Nanobody designs against beta-barrel assembly-enhancing protease

The target was beta-barrel assembly-enhancing protease: MSGDEFRTPEERGEHVYELLERGRALLAAGDFMAAQVPLERARRLEPDKSSIREALGRAYFRSGRFEEAREEFAAVVERYPVDDYAHYCLGRAAEKTGRHLEARRHAALAACMRPDRADYRAFLERLRAS

The starting nanobody, numbered sequentially along its chain, was: QVQLVESGGGSVQAGGSLRLSCAASGRTSDILPVAWFRQAPGKERENVAVIEWETGKPYYAESVKGRFTISRDNAKNTVYLQMNSLKPEDTAVYYCAAGAEIRTSSGRRINLTYWGQGTQVTVSS

In silico complex, binder last:
Amino acid sequence: MSGDEFRTPEERGEHVYELLERGRALLAAGDFMAAQVPLERARRLEPDKSSIREALGRAYFRSGRFEEAREEFAAVVERYPVDDYAHYCLGRAAEKTGRHLEARRHAALAACMRPDRADYRAFLERLRAS
Amino acid sequence: QVQLVESGGGSVQAGGSLRLSCAASGRTSDILPVAWFRQAPGKERENVAVIEWETGKPYYAESVKGRFTISRDNAKNTVYLQMNSLKPEDTAVYYCAAGAEIRTSSGRRINLTYWGQGTQVTVSS
């Protein structure tokens, strides 16, 4: 066994929840590099949980690790293809990595999935300006 | 301007099929993705499927994956929603929507969403 031994599935799930909440608290405090530690541990334990991947993507993005952020948001989109927020975040990470066509594509998808979100439309319009 | 007209709605029994059409007219060269939404009585409108205009790549909500197929015919500027294995919970008004880029009189580019009027789908048990 690795260093993460658990007696029951409930104990494991409680530990993952604690790691995720610790990571979210660090994100809220602006400690983006520090947030990655509990979130990466949570991802090892539950690699397909989209809430972990979303939080980790935000931590990578805010610490300037844009390629890693893009990979996390792409995983969320793969699992939940009509998740508008995940498309929006993927578009922002793609922009930061110089993938301008990818950025416009996902921004357009987010705006189409949630036409009521003015921030999604504003992002799309900025990508296509001048 | 872009105009969208839905058609193909109606009543079917559970297990049946319907094909919805969304015909686009006007300035269709600036269309981006096209989406189908549905709204059942007393519920919020939900996204059902999206298709990228240029690539034809489809995206499906989990509740319809494997049963619904979104596609388009570029020659007719029309998007289709093929609905198979219909269930009573699919009963709703179905709307198509298109995101399109428009230039304002000042030359600024903005993104607008155009909606059809909706088509009723009723699935009886």

All structures and binding outcomes here were computed rather than measured.

The first design carried p.Pro33Val in CDR1, where the proline rested against the target's helical residues Ala108, Leu109 and Cys112. Predicted affinity was far lower, and the starting nanobody was retained. No reliable complex emerged, but the compact ring may have both fitted the helix and restrained the loop.

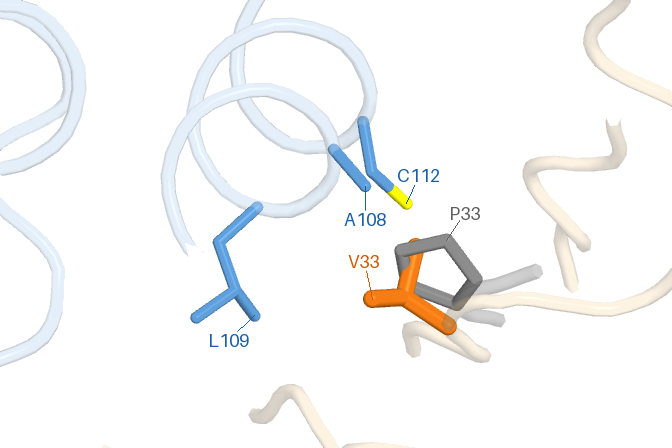
The p.Pro33Val edit, old side chain gray and new orange, with target Ala108, Leu109 and Cys112 in blue. Here and below, any dashes link polar atoms that lie close in one sampled model; the description keeps to bonds found in a majority of the models.

In CDR3, p.Arg109Tyr replaced an arginine that grazed target Glu125 and Arg128. This design far outperformed the start in silico, and the edit was kept. The tyrosine only brushed Glu125, but its neighbours rearranged. Binder Ile110 took over from Asn111 in touching target Leu124 and making a backbone hydrogen bond to Glu125, binder Leu112 reached target Ala111, and binder Thr113 left target Pro115. Removing a positive charge near Arg128 may have let the loop settle differently.

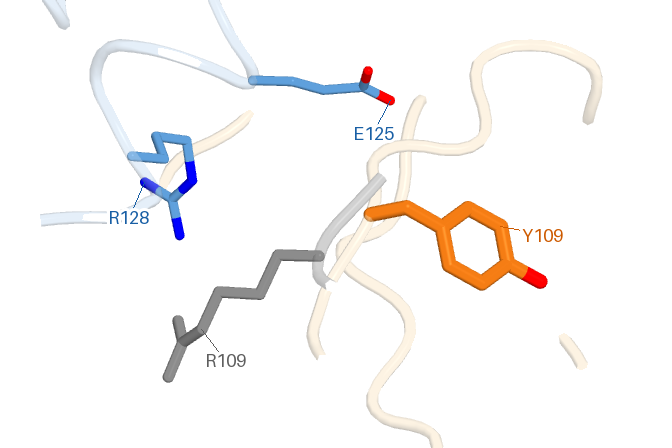
The p.Arg109Tyr edit with target Glu125 and Arg128.

With p.Pro33Met, a long, flexible side chain replaced the proline lying on target Ala108, Leu109 and Cys112. It badly underperformed the best design so far in silico and gave no dependable pose. Since valine had also failed, hydrophobicity alone seemed no substitute for proline's shape.

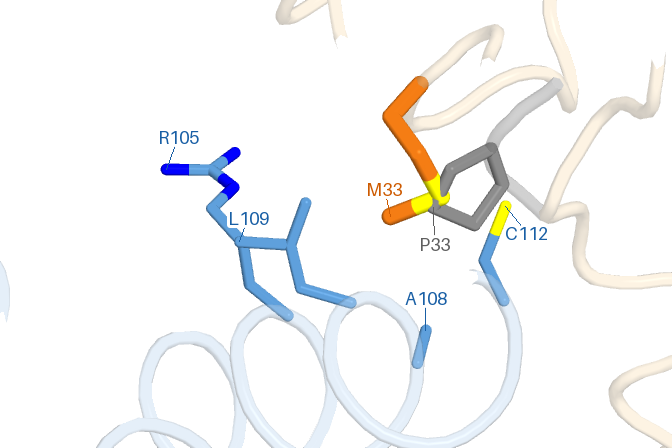
The p.Pro33Met edit with target Arg105, Ala108, Leu109 and Cys112.

Next door, p.Leu32Arg changed a leucine that skimmed target Ala108 and Leu124. Predicted affinity was much lower, and the binder could not be placed with confidence. A charged group was probably unwelcome beside these nonpolar residues.

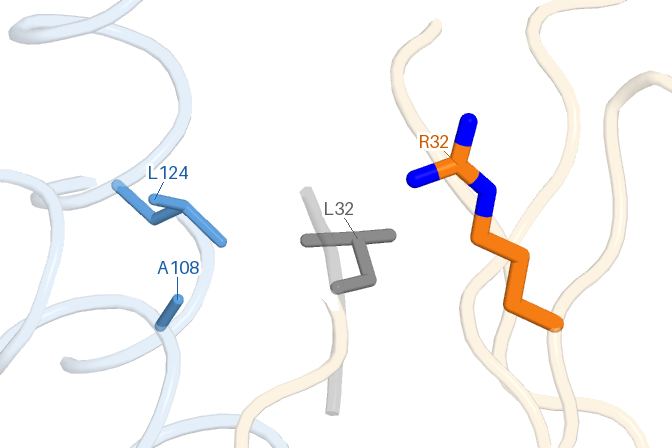
The p.Leu32Arg variant laid onto the earlier pose, with target Ala108 and Leu124.

The edit p.Leu112Phe enlarged a CDR3 residue nestled against target Ala111, Pro115 and Arg121. The design underperformed by a wide margin in silico. Its binding mode was uncertain, though a rigid ring may have been too bulky for the space.

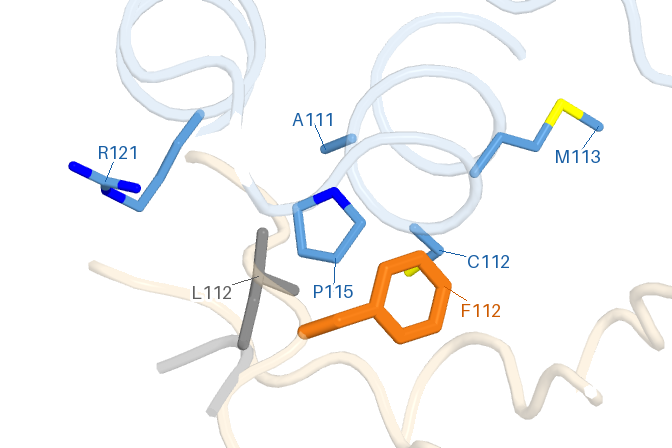
The p.Leu112Phe variant laid onto the earlier pose, with target Ala111, Pro115 and Arg121.

In CDR2, p.Val50Trp replaced a small side chain touching target Met113. Predicted affinity was far lower, with no convincing pose. Valine likely filled the available room already, leaving none for an indole.

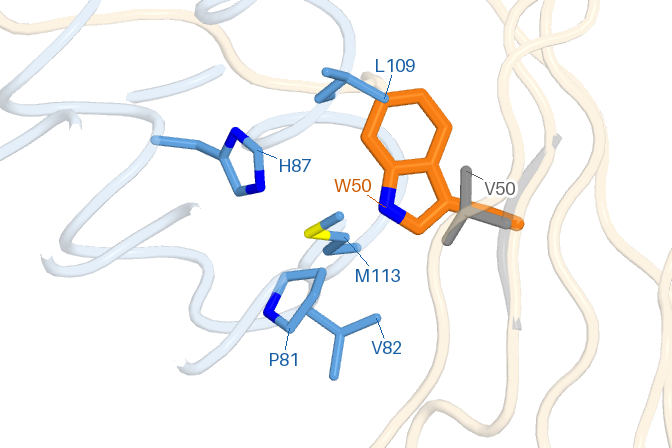
The p.Val50Trp variant laid onto the earlier pose, with target His87, Leu109 and Met113.

Back in CDR3, p.Asn111Tyr changed an asparagine that by then had no consistent target contact. Predicted affinity was higher, and the edit joined p.Arg109Tyr in the best design so far. The new tyrosine lay against target Ala111, Arg121, Leu124 and Glu125, taking over the Leu124 contact and the backbone hydrogen bond to Glu125 from binder Ile110. Binder Tyr109 gained a hydrogen bond to target Arg128, and binder Glu101 a salt bridge to target Arg104. In CDR1, Leu32 settled onto target Ala108 while Pro33 lost target Leu109. The broad ring probably helped by covering helical surface that asparagine had left unused.

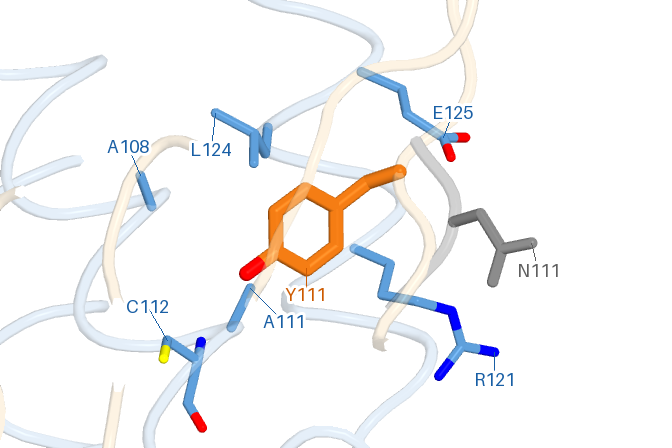
The p.Asn111Tyr edit with target Ala111, Arg121, Leu124 and Glu125.

The edit p.Tyr109Phe removed the hydroxyl from a tyrosine that leaned on target Arg128 and hydrogen-bonded to it. Predicted affinity was essentially unchanged, so tyrosine stayed. Phenylalanine preserved the packing, suggesting that the hydrogen bond added little.

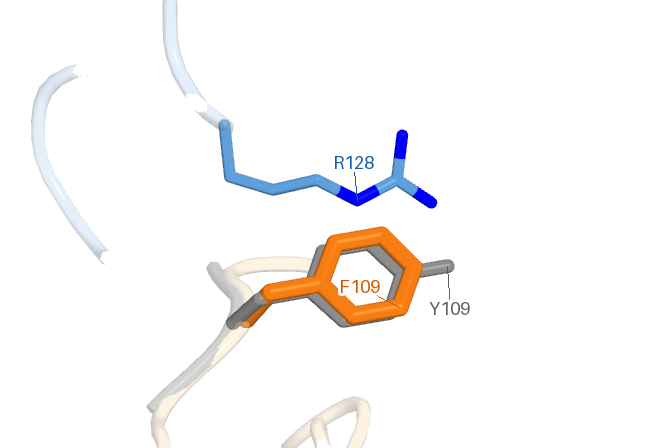
The p.Tyr109Phe edit with target Arg128.

In CDR2, p.Lys57Ser removed a positive charge close to the likewise positive target Arg105. The design underperformed heavily in silico. Serine found no stable partner and the pose shifted, separating binder Leu32 from target Ala108 and binder Ile110 from target Glu125, and breaking a salt bridge from binder Glu62 to target Arg79. Those losses may account for the drop, but the contacts did not show why lysine mattered.

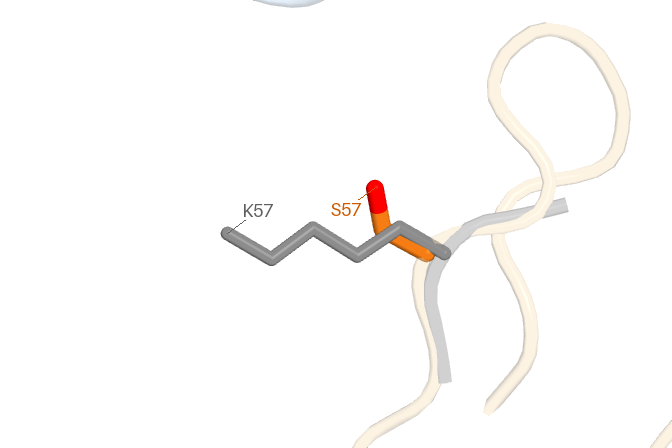
The p.Lys57Ser edit, with the old binder laid onto the new pose.

With p.Tyr59Val, CDR2 gave up a ring spanning target Pro81, His87 and Leu109. Predicted affinity was much lower, and no trustworthy complex resulted. Valine was presumably too short to bridge that patch.

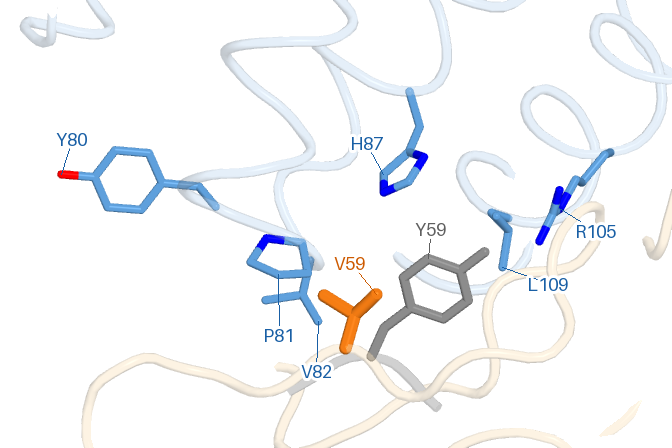
The p.Tyr59Val variant laid onto the earlier pose, with target Pro81, His87 and Leu109.

The edit p.Thr113Glu put an acid at a CDR3 position that was again touching target Pro115. Predicted affinity was far lower. Yet glutamate kept that contact and formed a salt bridge with target Arg121, while binder Pro33 regained target Leu109. The contacts did not explain the loss; the cost of stripping water from a carboxylate was one possibility.

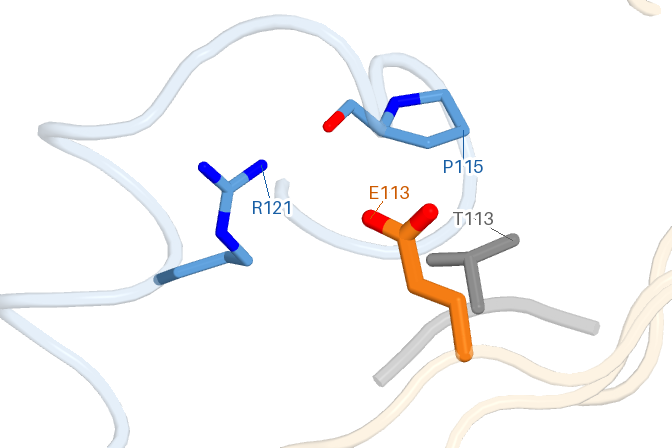
The p.Thr113Glu edit with target Pro115 and Arg121.

With p.Tyr109Ile, an aliphatic side chain replaced the tyrosine packed and hydrogen-bonded against target Arg128. In silico it roughly matched the best design so far, and it was not adopted. Isoleucine still touched Arg128. With three uncharged residues doing about equally well, the earlier gain here probably owed more to losing arginine than to adding a ring.

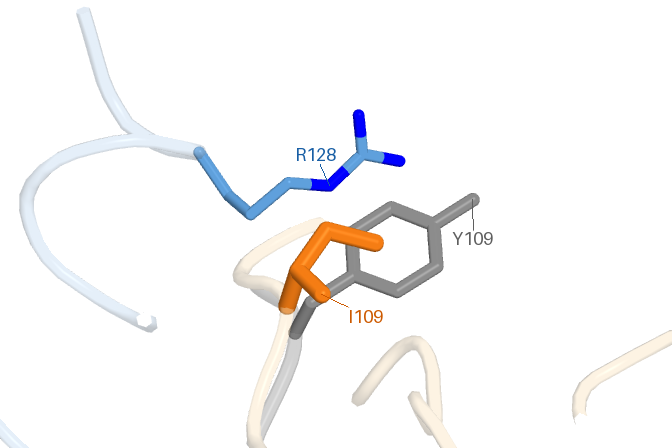
The p.Tyr109Ile edit with target Arg128.

The edit p.Leu32Lys replaced the CDR1 leucine now resting on target Ala108. This design greatly underperformed in silico, and its placement was unresolved. As with arginine, a positive charge seemed ill suited to a nonpolar spot on an arginine-bearing helix.

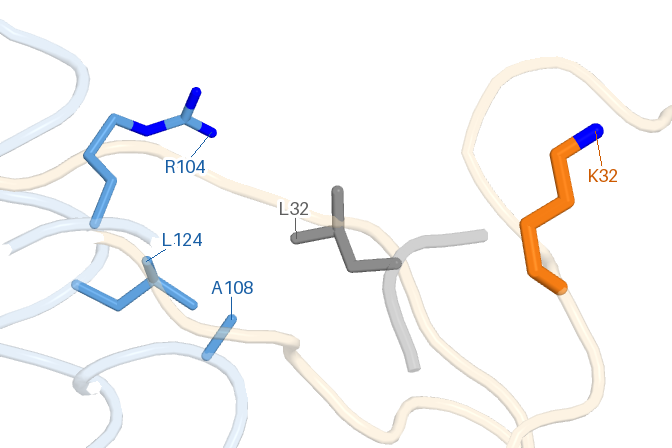
The p.Leu32Lys variant laid onto the earlier pose, with target Arg104, Ala108 and Leu124.

In CDR2, p.Glu52Trp replaced a glutamate that lay against target Arg105 and formed a salt bridge with it. Predicted affinity was far lower, with no credible pose. Lost charge pairing, added bulk or both could have been responsible.

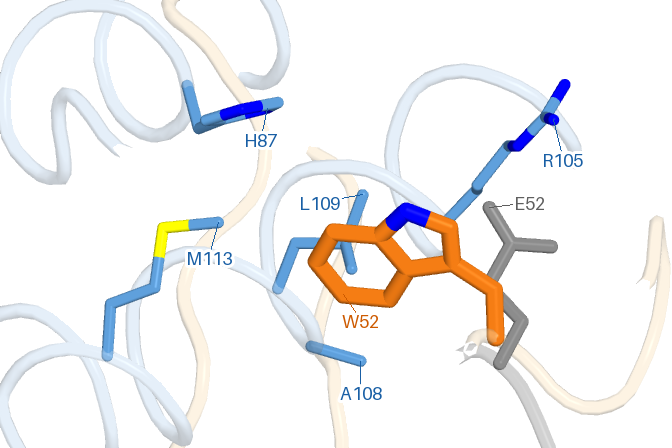
The p.Glu52Trp variant laid onto the earlier pose, with target His87, Arg105 and Leu109.

The edit p.Glu52Ile exchanged the same partner of target Arg105 for a more compact hydrophobic residue. It too underperformed severely in silico. Isoleucine touched target Leu109, but the salt bridge was gone, and binder Lys57 no longer sat near Arg105. The missing acid was the simplest explanation for both results at this position.

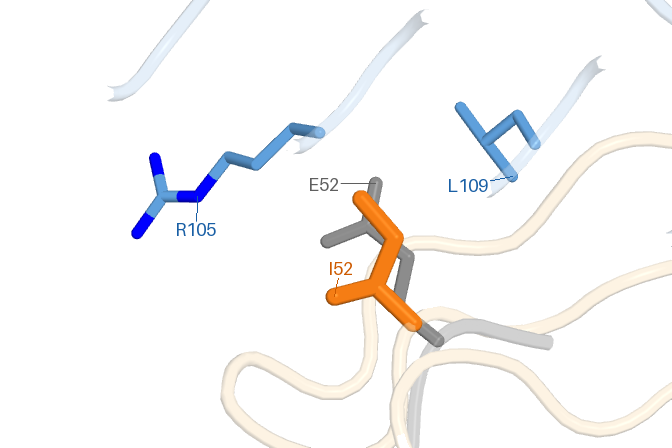
The p.Glu52Ile edit with target Arg105 and Leu109.

With p.Thr113Val, a methyl replaced the hydroxyl of the threonine on target Pro115. Predicted affinity held about level, and threonine was retained. Valine kept the contact, binder Tyr111 gained a hydrogen bond to the backbone of target Ala108, and binder Phe37 lost its hold on Pro115. The site apparently tolerated a neutral residue of similar shape, unlike the longer, charged glutamate.

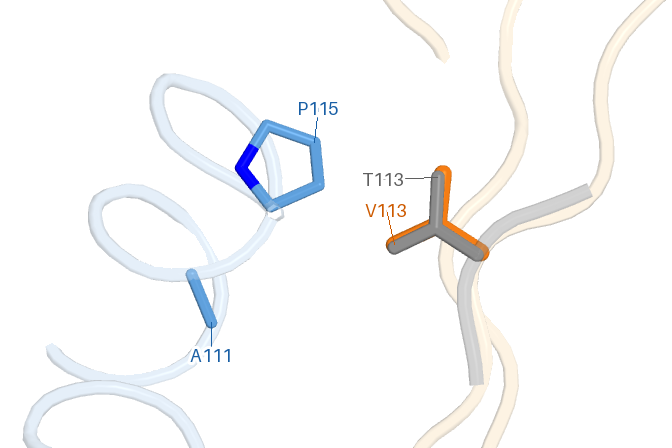
The p.Thr113Val edit with target Ala111 and Pro115.

The edit p.Gly99Leu added a side chain where CDR3 made no lasting target contact. It outperformed the best design so far in silico and was kept. Leucine sat against target Ala108, Ala111 and Cys112, and binder Pro33 recovered target Leu109. Binder Leu32 and Ile110 lost their respective contacts with target Ala108 and Glu125, and binder Glu101 its salt bridge to target Arg104. Filling the space over those small helical residues likely outweighed the losses.

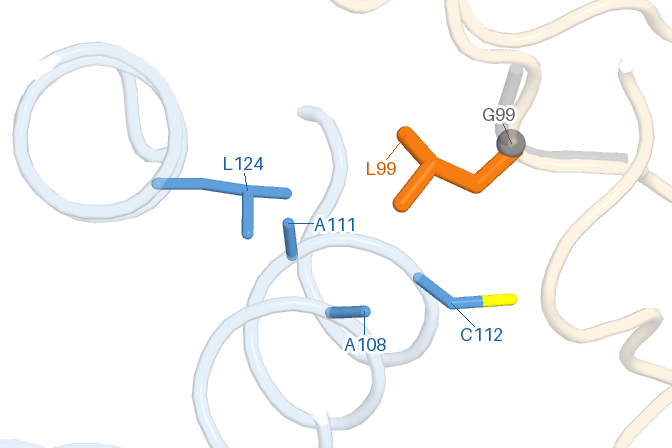
The p.Gly99Leu edit with target Ala108, Ala111, Cys112 and Leu124.

The best design overall was p.Gly99Leu + p.Arg109Tyr + p.Asn111Tyr, with a confidently modelled interface and far higher predicted affinity than the start: QVQLVESGGGSVQAGGSLRLSCAASGRTSDILPVAWFRQAPGKERENVAVIEWETGKPYYAESVKGRFTISRDNAKNTVYLQMNSLKPEDTAVYYCAALAEIRTSSGRYIYLTYWGQGTQVTVSS

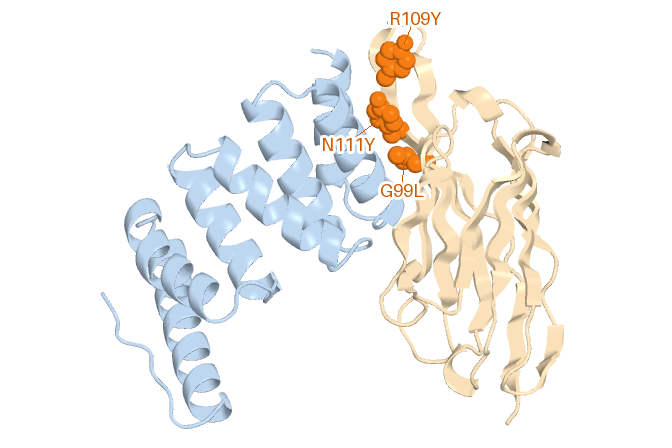
The final complex, target pale blue and binder pale orange, with side chains that differ from the start as orange spheres.

The predictions favored close nonpolar packing along the target from Ala108 to Pro115. The binder supplied it with Pro33 and Leu99 over the helix, a small Val50 on target Met113, and Phe37, Thr113 and Trp115 around target Pro115. On one flank they favored an aromatic at binder position 59 and an acid at 52 facing target Arg105. On the other they favored tyrosine at binder position 111, against target Leu124 and Glu125, and an uncharged residue at 109 beside target Arg128, which also paired with binder Glu101.

The predicted gains all came from CDR3 positions that had made little or no contact. In the binder, the predictions disfavored replacing Pro33, adding bulk at 50 or 112, placing positive charge at 32 or glutamate at 113, removing the acid at 52, and shortening Tyr59 or Lys57, even though that lysine sat near a like charge.